On this DUF3993 domain-containing protein from Bacillaceae, the binder covers a largely hydrophobic surface where strands rich in aromatic side chains meet helices bearing methionine and leucine. Polar and charged residues border the patch. The 72-residue minibinder lays a helix across it, with further contacts from its strands.

Target sequence: MIKKFFVLLLVFQATCFPVTANSACYDLLNKKVQEDIQTSYPFLKNLMKKDNAWNYDYEDLIKMGLPIGKKDSHLDSMISLFSGTNIGEKRLIITSGKYSEKWGNSFTGYIFYKEINGLNVLIKIKRGPEKWEVVEKSKVRGRYITLREIYKNCGQREIGN

Starting binder: MSKVKIVEVKSEDYPLDEPIEVILESKVELLRALVQGYPPVVINGEKYIAYVFYDEEDGELKARAYKEEDLQ

Every structure and outcome here reflects how a prediction model sees the interface, and none comes from an experiment. Each mutant is compared with its parent, the best design so far. Mutated residues belong to the binder, and the partners they touch belong to the target.

## Mutant 1

Problem: Lys27 forms a salt bridge with target Asp60, Val35 rests against Met64, Leu75 and Met78, Gln36 hydrogen-bonds to Asp72, and Val22 has no lasting contact. What follows from Val22 to Thr, Lys27 to Gly, Val35 to Ile and Gln36 to Gly?

Solution: The mutant underperforms badly in silico, with no reliable placement on the target. Two glycines probably loosen the helix while removing its polar links.

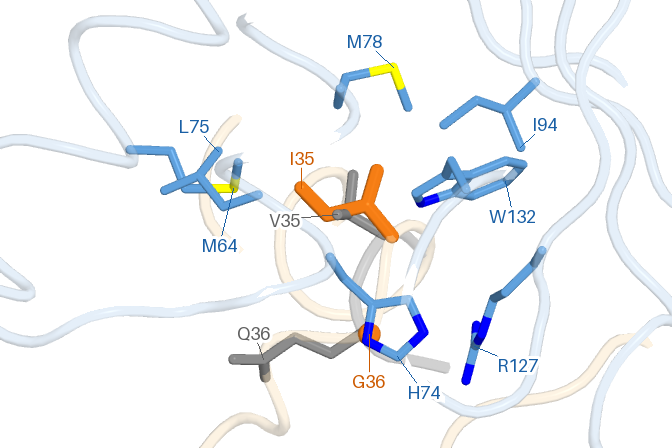
Val35 to Ile and Gln36 to Gly near Met64, Leu75 and Arg127, with old side chains gray, new ones orange and target residues blue. These views use one predicted model apiece and draw its polar contacts as dashes; only those that persist from model to model count as bonds in the text.

## Mutant 2

Problem: Binder Leu30, Tyr54 and Leu61 all touch target Trp54, while Val35 occupies a hydrophobic pocket. How do Leu30 to Ile, Val35 to Lys, Tyr54 to Gln and Leu61 to Val fare?

Solution: They are expected to hurt greatly, and no dependable complex emerges. Burying a lysine's charge is a likely cause, as is thinner cover for Trp54.

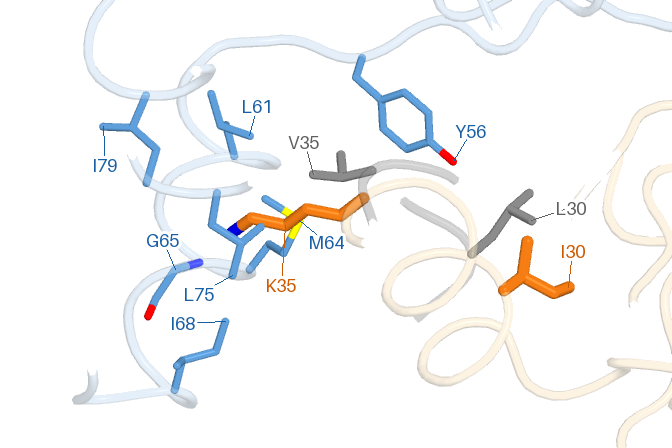
Val35 to Lys and Leu30 to Ile, overlaid on the parent's pose near target Tyr56, Met64 and Leu75.

## Mutant 3

Problem: Val28 touches target Lys63 and Met64, and Leu31 nestles among target Tyr56, Asp60, Leu61 and Met64. What happens with Val28 to Tyr and Leu31 to Asn?

Solution: The mutant is far inferior by the score, its position uncertain. Asparagine presumably suits this oily site poorly, and tyrosine may crowd the target's helix.

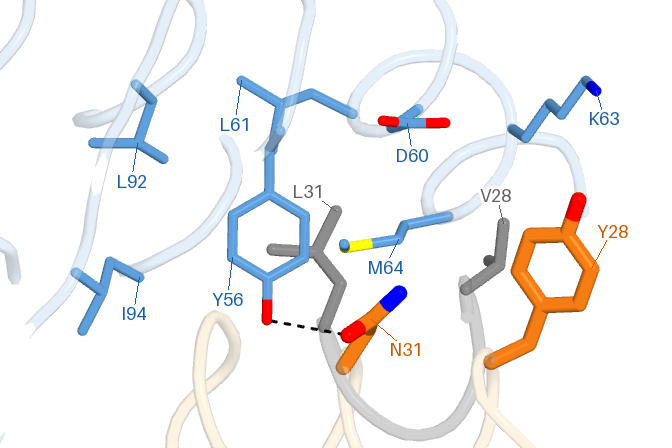
Leu31 to Asn and Val28 to Tyr beside target Tyr56, Lys63 and Met64.

## Mutant 4

Problem: Ala33 has no regular partner, and Glu56, in a loop, grazes target Asn52. What do Ala33 to Val and Glu56 to His do?

Solution: The modelled interface improves, and this mutant becomes the parent. His56 lies against target Lys98 and Tyr99, while Val33 stays uninvolved. The ring's new packing is the likelier explanation, although the two mutations are not separated.

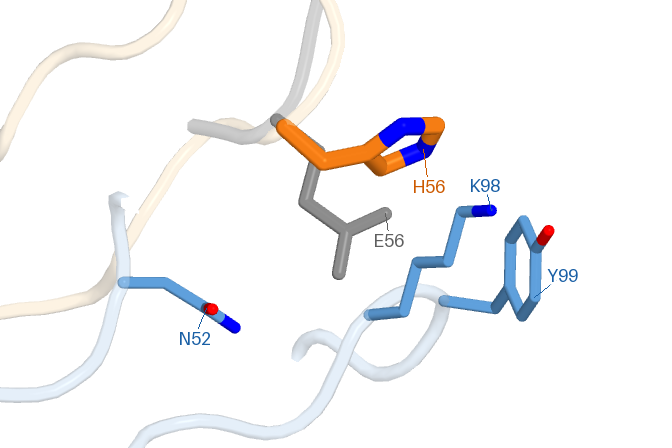
Glu56 to His beside target Asn52, Lys98 and Tyr99.

## Mutant 5

Problem: Val35 fills its pocket and hydrogen-bonds through its backbone to target Trp132, while His56 meets Lys98 and Tyr99. What comes of Val35 to Pro and His56 to Trp?

Solution: This pair underperforms severely in silico and cannot be placed with confidence. Proline probably distorts the helix, and tryptophan may be too large for the loop site.

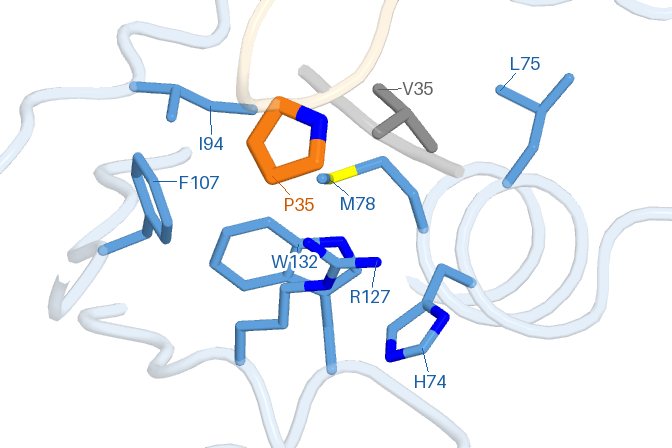
Val35 to Pro among target His74, Met78 and Trp132.

## Mutant 6

Problem: Arg32 hydrogen-bonds to the backbone of target Met64, Leu34 touches Trp54, Ile94 and Phe107, Gly37 brushes Arg127, and His56 meets Lys98 and Tyr99. How do Arg32 to Trp, Leu34 to Phe, Gly37 to Trp and His56 to Glu fare?

Solution: The modelled interface deteriorates. The new rings add contacts, Trp32 with target Leu75, Phe34 with Tyr56, and Trp37 with His74, Arg127 and Pro129. Losing the arginine's hydrogen bond and the histidine's packing may outweigh these gains.

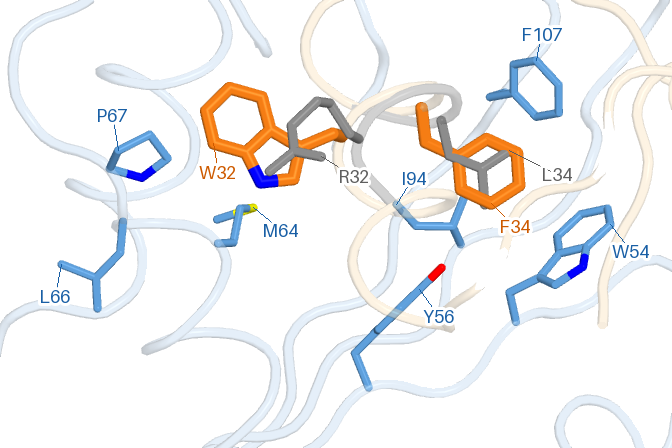
Leu34 to Phe and Arg32 to Trp near target Trp54, Met64 and Phe107.

## Mutant 7

Problem: Leu34 sits against target Trp54, Ile94 and Phe107, and Gln36 hydrogen-bonds to Asp72. What is the effect of Leu34 to Tyr and Gln36 to Ile?

Solution: By the score the mutant is much inferior, and it finds no convincing fit. The tyrosine hydroxyl may be hard to bury, and isoleucine's side chain cannot hydrogen-bond.

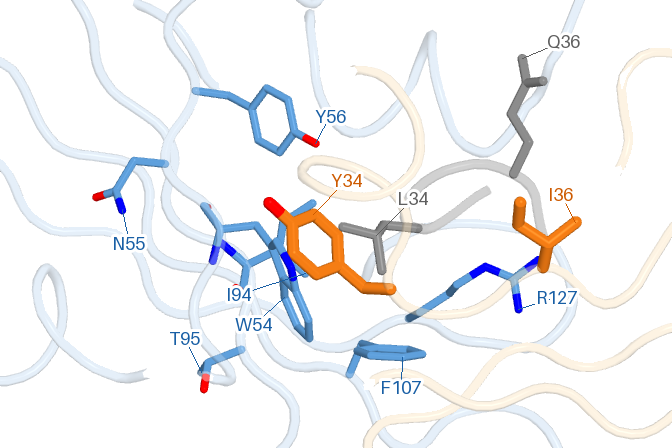
Gln36 to Ile and Leu34 to Tyr, overlaid on the parent's pose near target Trp54, Ile94 and Arg127.

## Mutant 8

Problem: Lys27 pairs with target Asp60 and hydrogen-bonds to Asn55 and Tyr56, while Val52 touches Phe107. What do Lys27 to Glu and Val52 to Ile bring?

Solution: They are expected to hurt. Ile52 still reaches Phe107, but Glu27 only skims Tyr56. Nearby, binder Leu30 loses target Trp54, and Leu31 loses its backbone bond to Tyr56. Repulsion from Asp60 plausibly shifts this end of the helix.

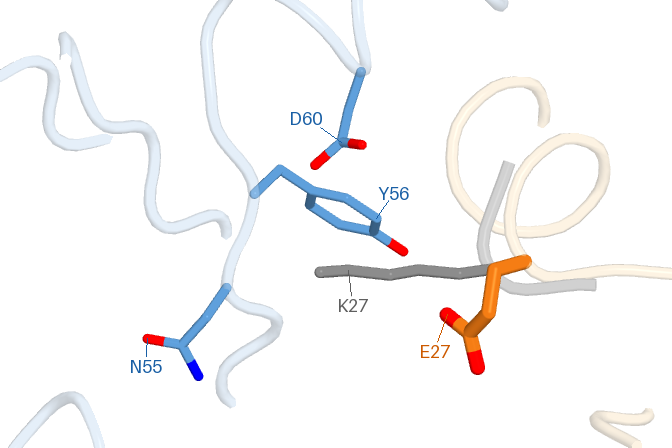
Lys27 to Glu beside target Asn55, Tyr56 and Asp60.

## Mutant 9

Problem: Val28 and Val35 both meet target Met64, Val52 touches Phe107, and Tyr54 lies against Asn52, Trp54 and Ser96. What follows from Val28 to Phe, Val35 to Met, Val52 to Trp and Tyr54 to Val?

Solution: In silico the mutant underperforms by a wide margin, leaving no trustworthy contacts to inspect. Enlarging three valines at once may overfill the interface.

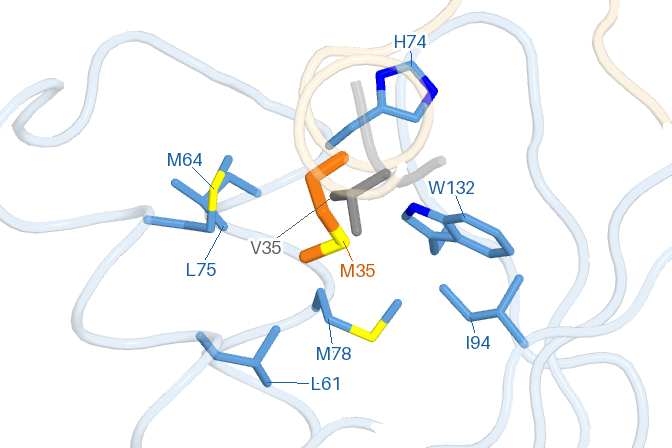
Val35 to Met among target Met64, Leu75 and Met78.

## Mutant 10

Problem: Lys27 and Leu31 engage target Tyr56 and Asp60, Val35 touches Met64, His74 and Met78, and Tyr54 covers Trp54. How do Lys27 to Pro, Leu31 to Ala, Val35 to Ile and Tyr54 to Phe fare?

Solution: The modelled interface deteriorates sharply. The salt bridge disappears, Ala31 reaches only Tyr56, and Ile35 misses Met64, though Phe54 keeps Trp54. The helix's diminished contact is the probable cause.

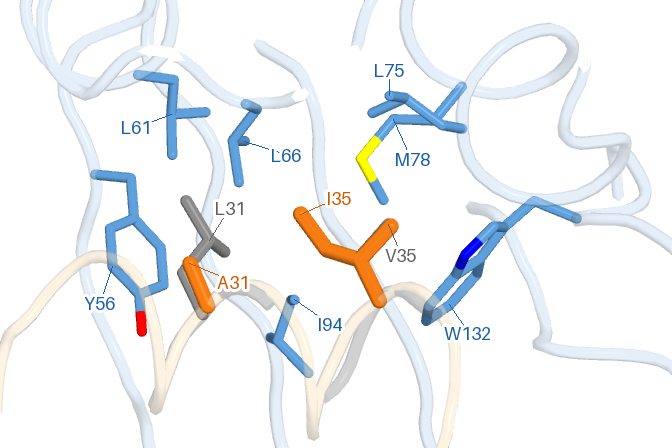
Val35 to Ile and Leu31 to Ala near target Tyr56, Leu75 and Met78.

## Mutant 11

Problem: Lys10 and Gly37 graze target Trp103 and Arg127 respectively, Arg32 bonds to the Met64 backbone, and Tyr54 covers Trp54. What happens with Lys10 to Pro, Arg32 to Glu, Gly37 to Arg and Tyr54 to Phe?

Solution: The set is expected to hurt considerably, and the binder's placement becomes unreliable. Glutamate cannot donate arginine's hydrogen bond, and Arg37 may repel target Arg127.

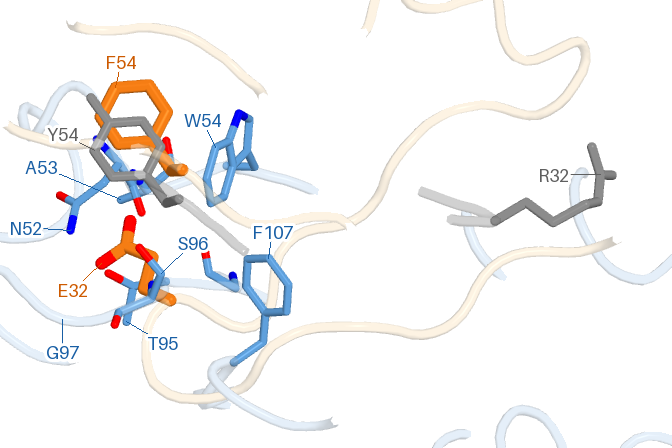
Tyr54 to Phe and Arg32 to Glu, overlaid on the parent's pose with target Asn52, Trp54 and Ser96.

## Mutant 12

Problem: Gln36 hydrogen-bonds to target Asp72, binder Leu61 touches target Trp54 and Phe107, and Pro39 and Ala65 lack steady partners. What comes of Gln36 to Thr, Pro39 to Leu, Leu61 to Phe and Ala65 to Leu?

Solution: This mutant outperforms the parent in silico and replaces it. Thr36 touches Asp72 without the hydrogen bond, Phe61 meets Trp54, and neither new leucine engages the target. The helix gains contacts: Val28 with target Asp60, Arg32 with the Lys63 backbone, and Leu34 with Tyr56. Aromatic packing or a more regular strand without proline might seat it better, but no single mutation can take the credit.

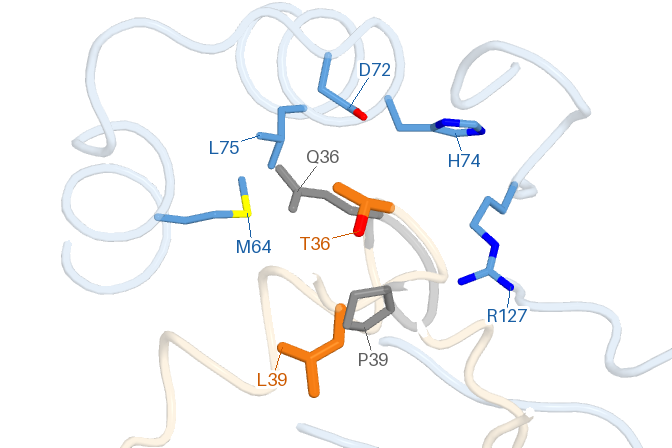
Gln36 to Thr and Pro39 to Leu with target Asp72, His74 and Arg127.

## Mutant 13

Problem: Leu34 now touches target Trp54, Tyr56, Ile94 and Phe107, and Val35 touches Met64, His74, Leu75 and Met78. What do Leu34 to Phe and Val35 to Ile do?

Solution: The result is far inferior by the score. Both positions keep the same partners, so the contacts do not explain it. The pockets may simply lack spare room.

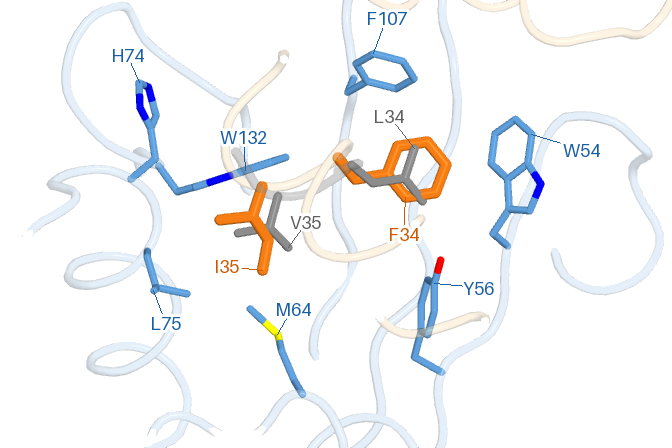
Val35 to Ile and Leu34 to Phe among target Trp54, Met64, Leu75 and Phe107.

## Mutant 14

Problem: Lys27 pairs with target Asp60, Leu31 lies between Tyr56 and Met64, Gly37 brushes Arg127, and Phe61 meets Trp54. What follows from Lys27 to Glu, Leu31 to Ser, Gly37 to Leu and Phe61 to Ile?

Solution: The mutant underperforms heavily in silico, with no credible docking. Charge reversal and loss of a hydrophobic anchor probably compound each other.

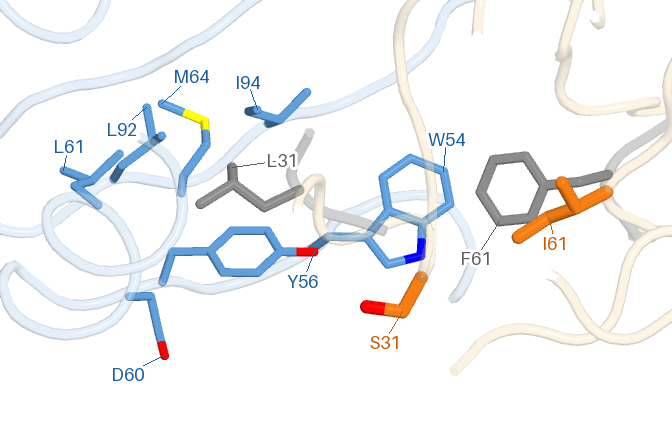
Leu31 to Ser and Phe61 to Ile, overlaid on the parent's pose near target Trp54, Tyr56 and Met64.

## Mutant 15

Problem: Leu30 and Tyr54 touch target Trp54, Arg32 bonds to the backbones of Lys63 and Met64, and Phe53 meets Tyr99. How do Leu30 to Tyr, Arg32 to Lys, Phe53 to Trp and Tyr54 to Lys fare?

Solution: They are expected to hurt a great deal, and the arrangement is unresolved. Packing around Trp54 may be disrupted, and lysine may not reproduce arginine's two backbone bonds.

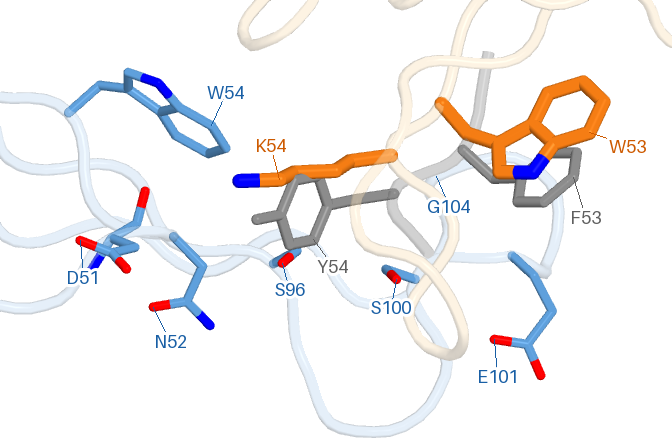
Tyr54 to Lys and Phe53 to Trp near target Asn52, Trp54 and Ser96.

## Mutant 16

Problem: Val35 sits among target Met64, His74, Leu75 and Met78, and Tyr38 hydrogen-bonds to Asp72. What is the effect of Val35 to Thr and Tyr38 to Leu?

Solution: The mutant is about level in silico, so the parent stays. Thr35 keeps the pocket contacts and also leans on target Trp132, while Leu38 has no lasting partner. Threonine's valine-like shape suggests that size matters most here, and the Tyr38 bond appears dispensable.

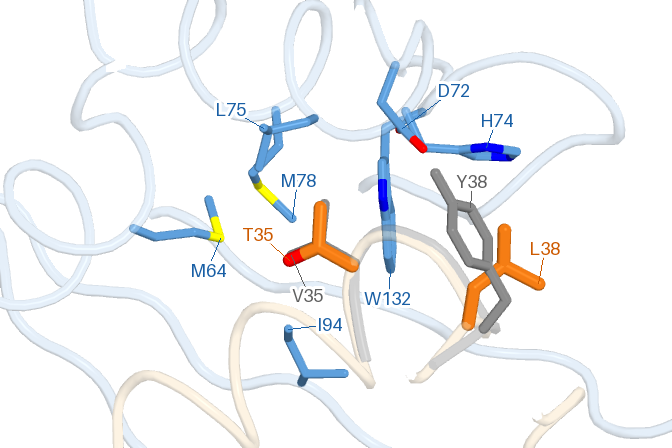
Val35 to Thr and Tyr38 to Leu near target Asp72, Met78 and Trp132.

## Mutant 17

Problem: Thr36 touches target Asp72, and His56 now hydrogen-bonds to Asn52 and the backbones of Ser96 and Gly97 while resting on Lys98. What happens with Thr36 to Gln and His56 to Glu?

Solution: The modelled interface deteriorates. Gln36 regains its bond to Asp72 and Glu56 bonds to Asn52 and Ser96, but the ring's packing is gone. Binder Val28 also loses target Asp60, and Arg32 loses Lys63. These losses seem to outweigh the restored bond.

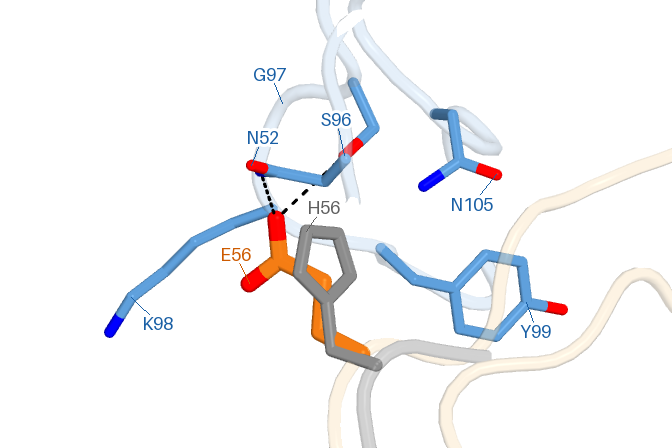
His56 to Glu beside target Asn52, Ser96, Gly97 and Lys98.

## What the target wants

The best design is mutant 12, far superior to the start by the score and with a confidently predicted interface. It carries Ala33 to Val, Gln36 to Thr, Pro39 to Leu, Glu56 to His, Leu61 to Phe and Ala65 to Leu.

Final binder: MSKVKIVEVKSEDYPLDEPIEVILESKVELLRVLVTGYLPVVINGEKYIAYVFYDHEDGEFKARLYKEEDLQ

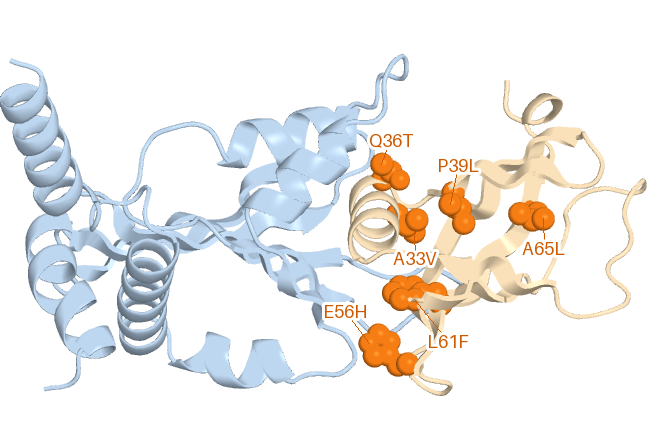
The final complex, with the target pale blue, the binder pale orange and side chains that differ from the start as orange spheres.

Because mutations always come in groups, preferences at single positions are inferences. The predictions favor a binder helix with a positive Lys27 facing target Asp60, leucines at 31 and 34 against the hydrophobic surface around target Tyr56, and Arg32 donating hydrogen bonds to the target's backbone. Binder position 35 appears to need a small branched side chain, valine or threonine.

Beyond the helix, they favor the binder's aromatic Tyr54 and Phe61 around target Trp54, and His56 packing and hydrogen-bonding beside target Ser96 to Lys98. Hydrogen bonds to target Asp72 look less important. On the binder, the predictions argue against glutamate at 27 or 56, small or polar residues at 31, extra bulk at 34 and 35, and glycine or proline within the helix.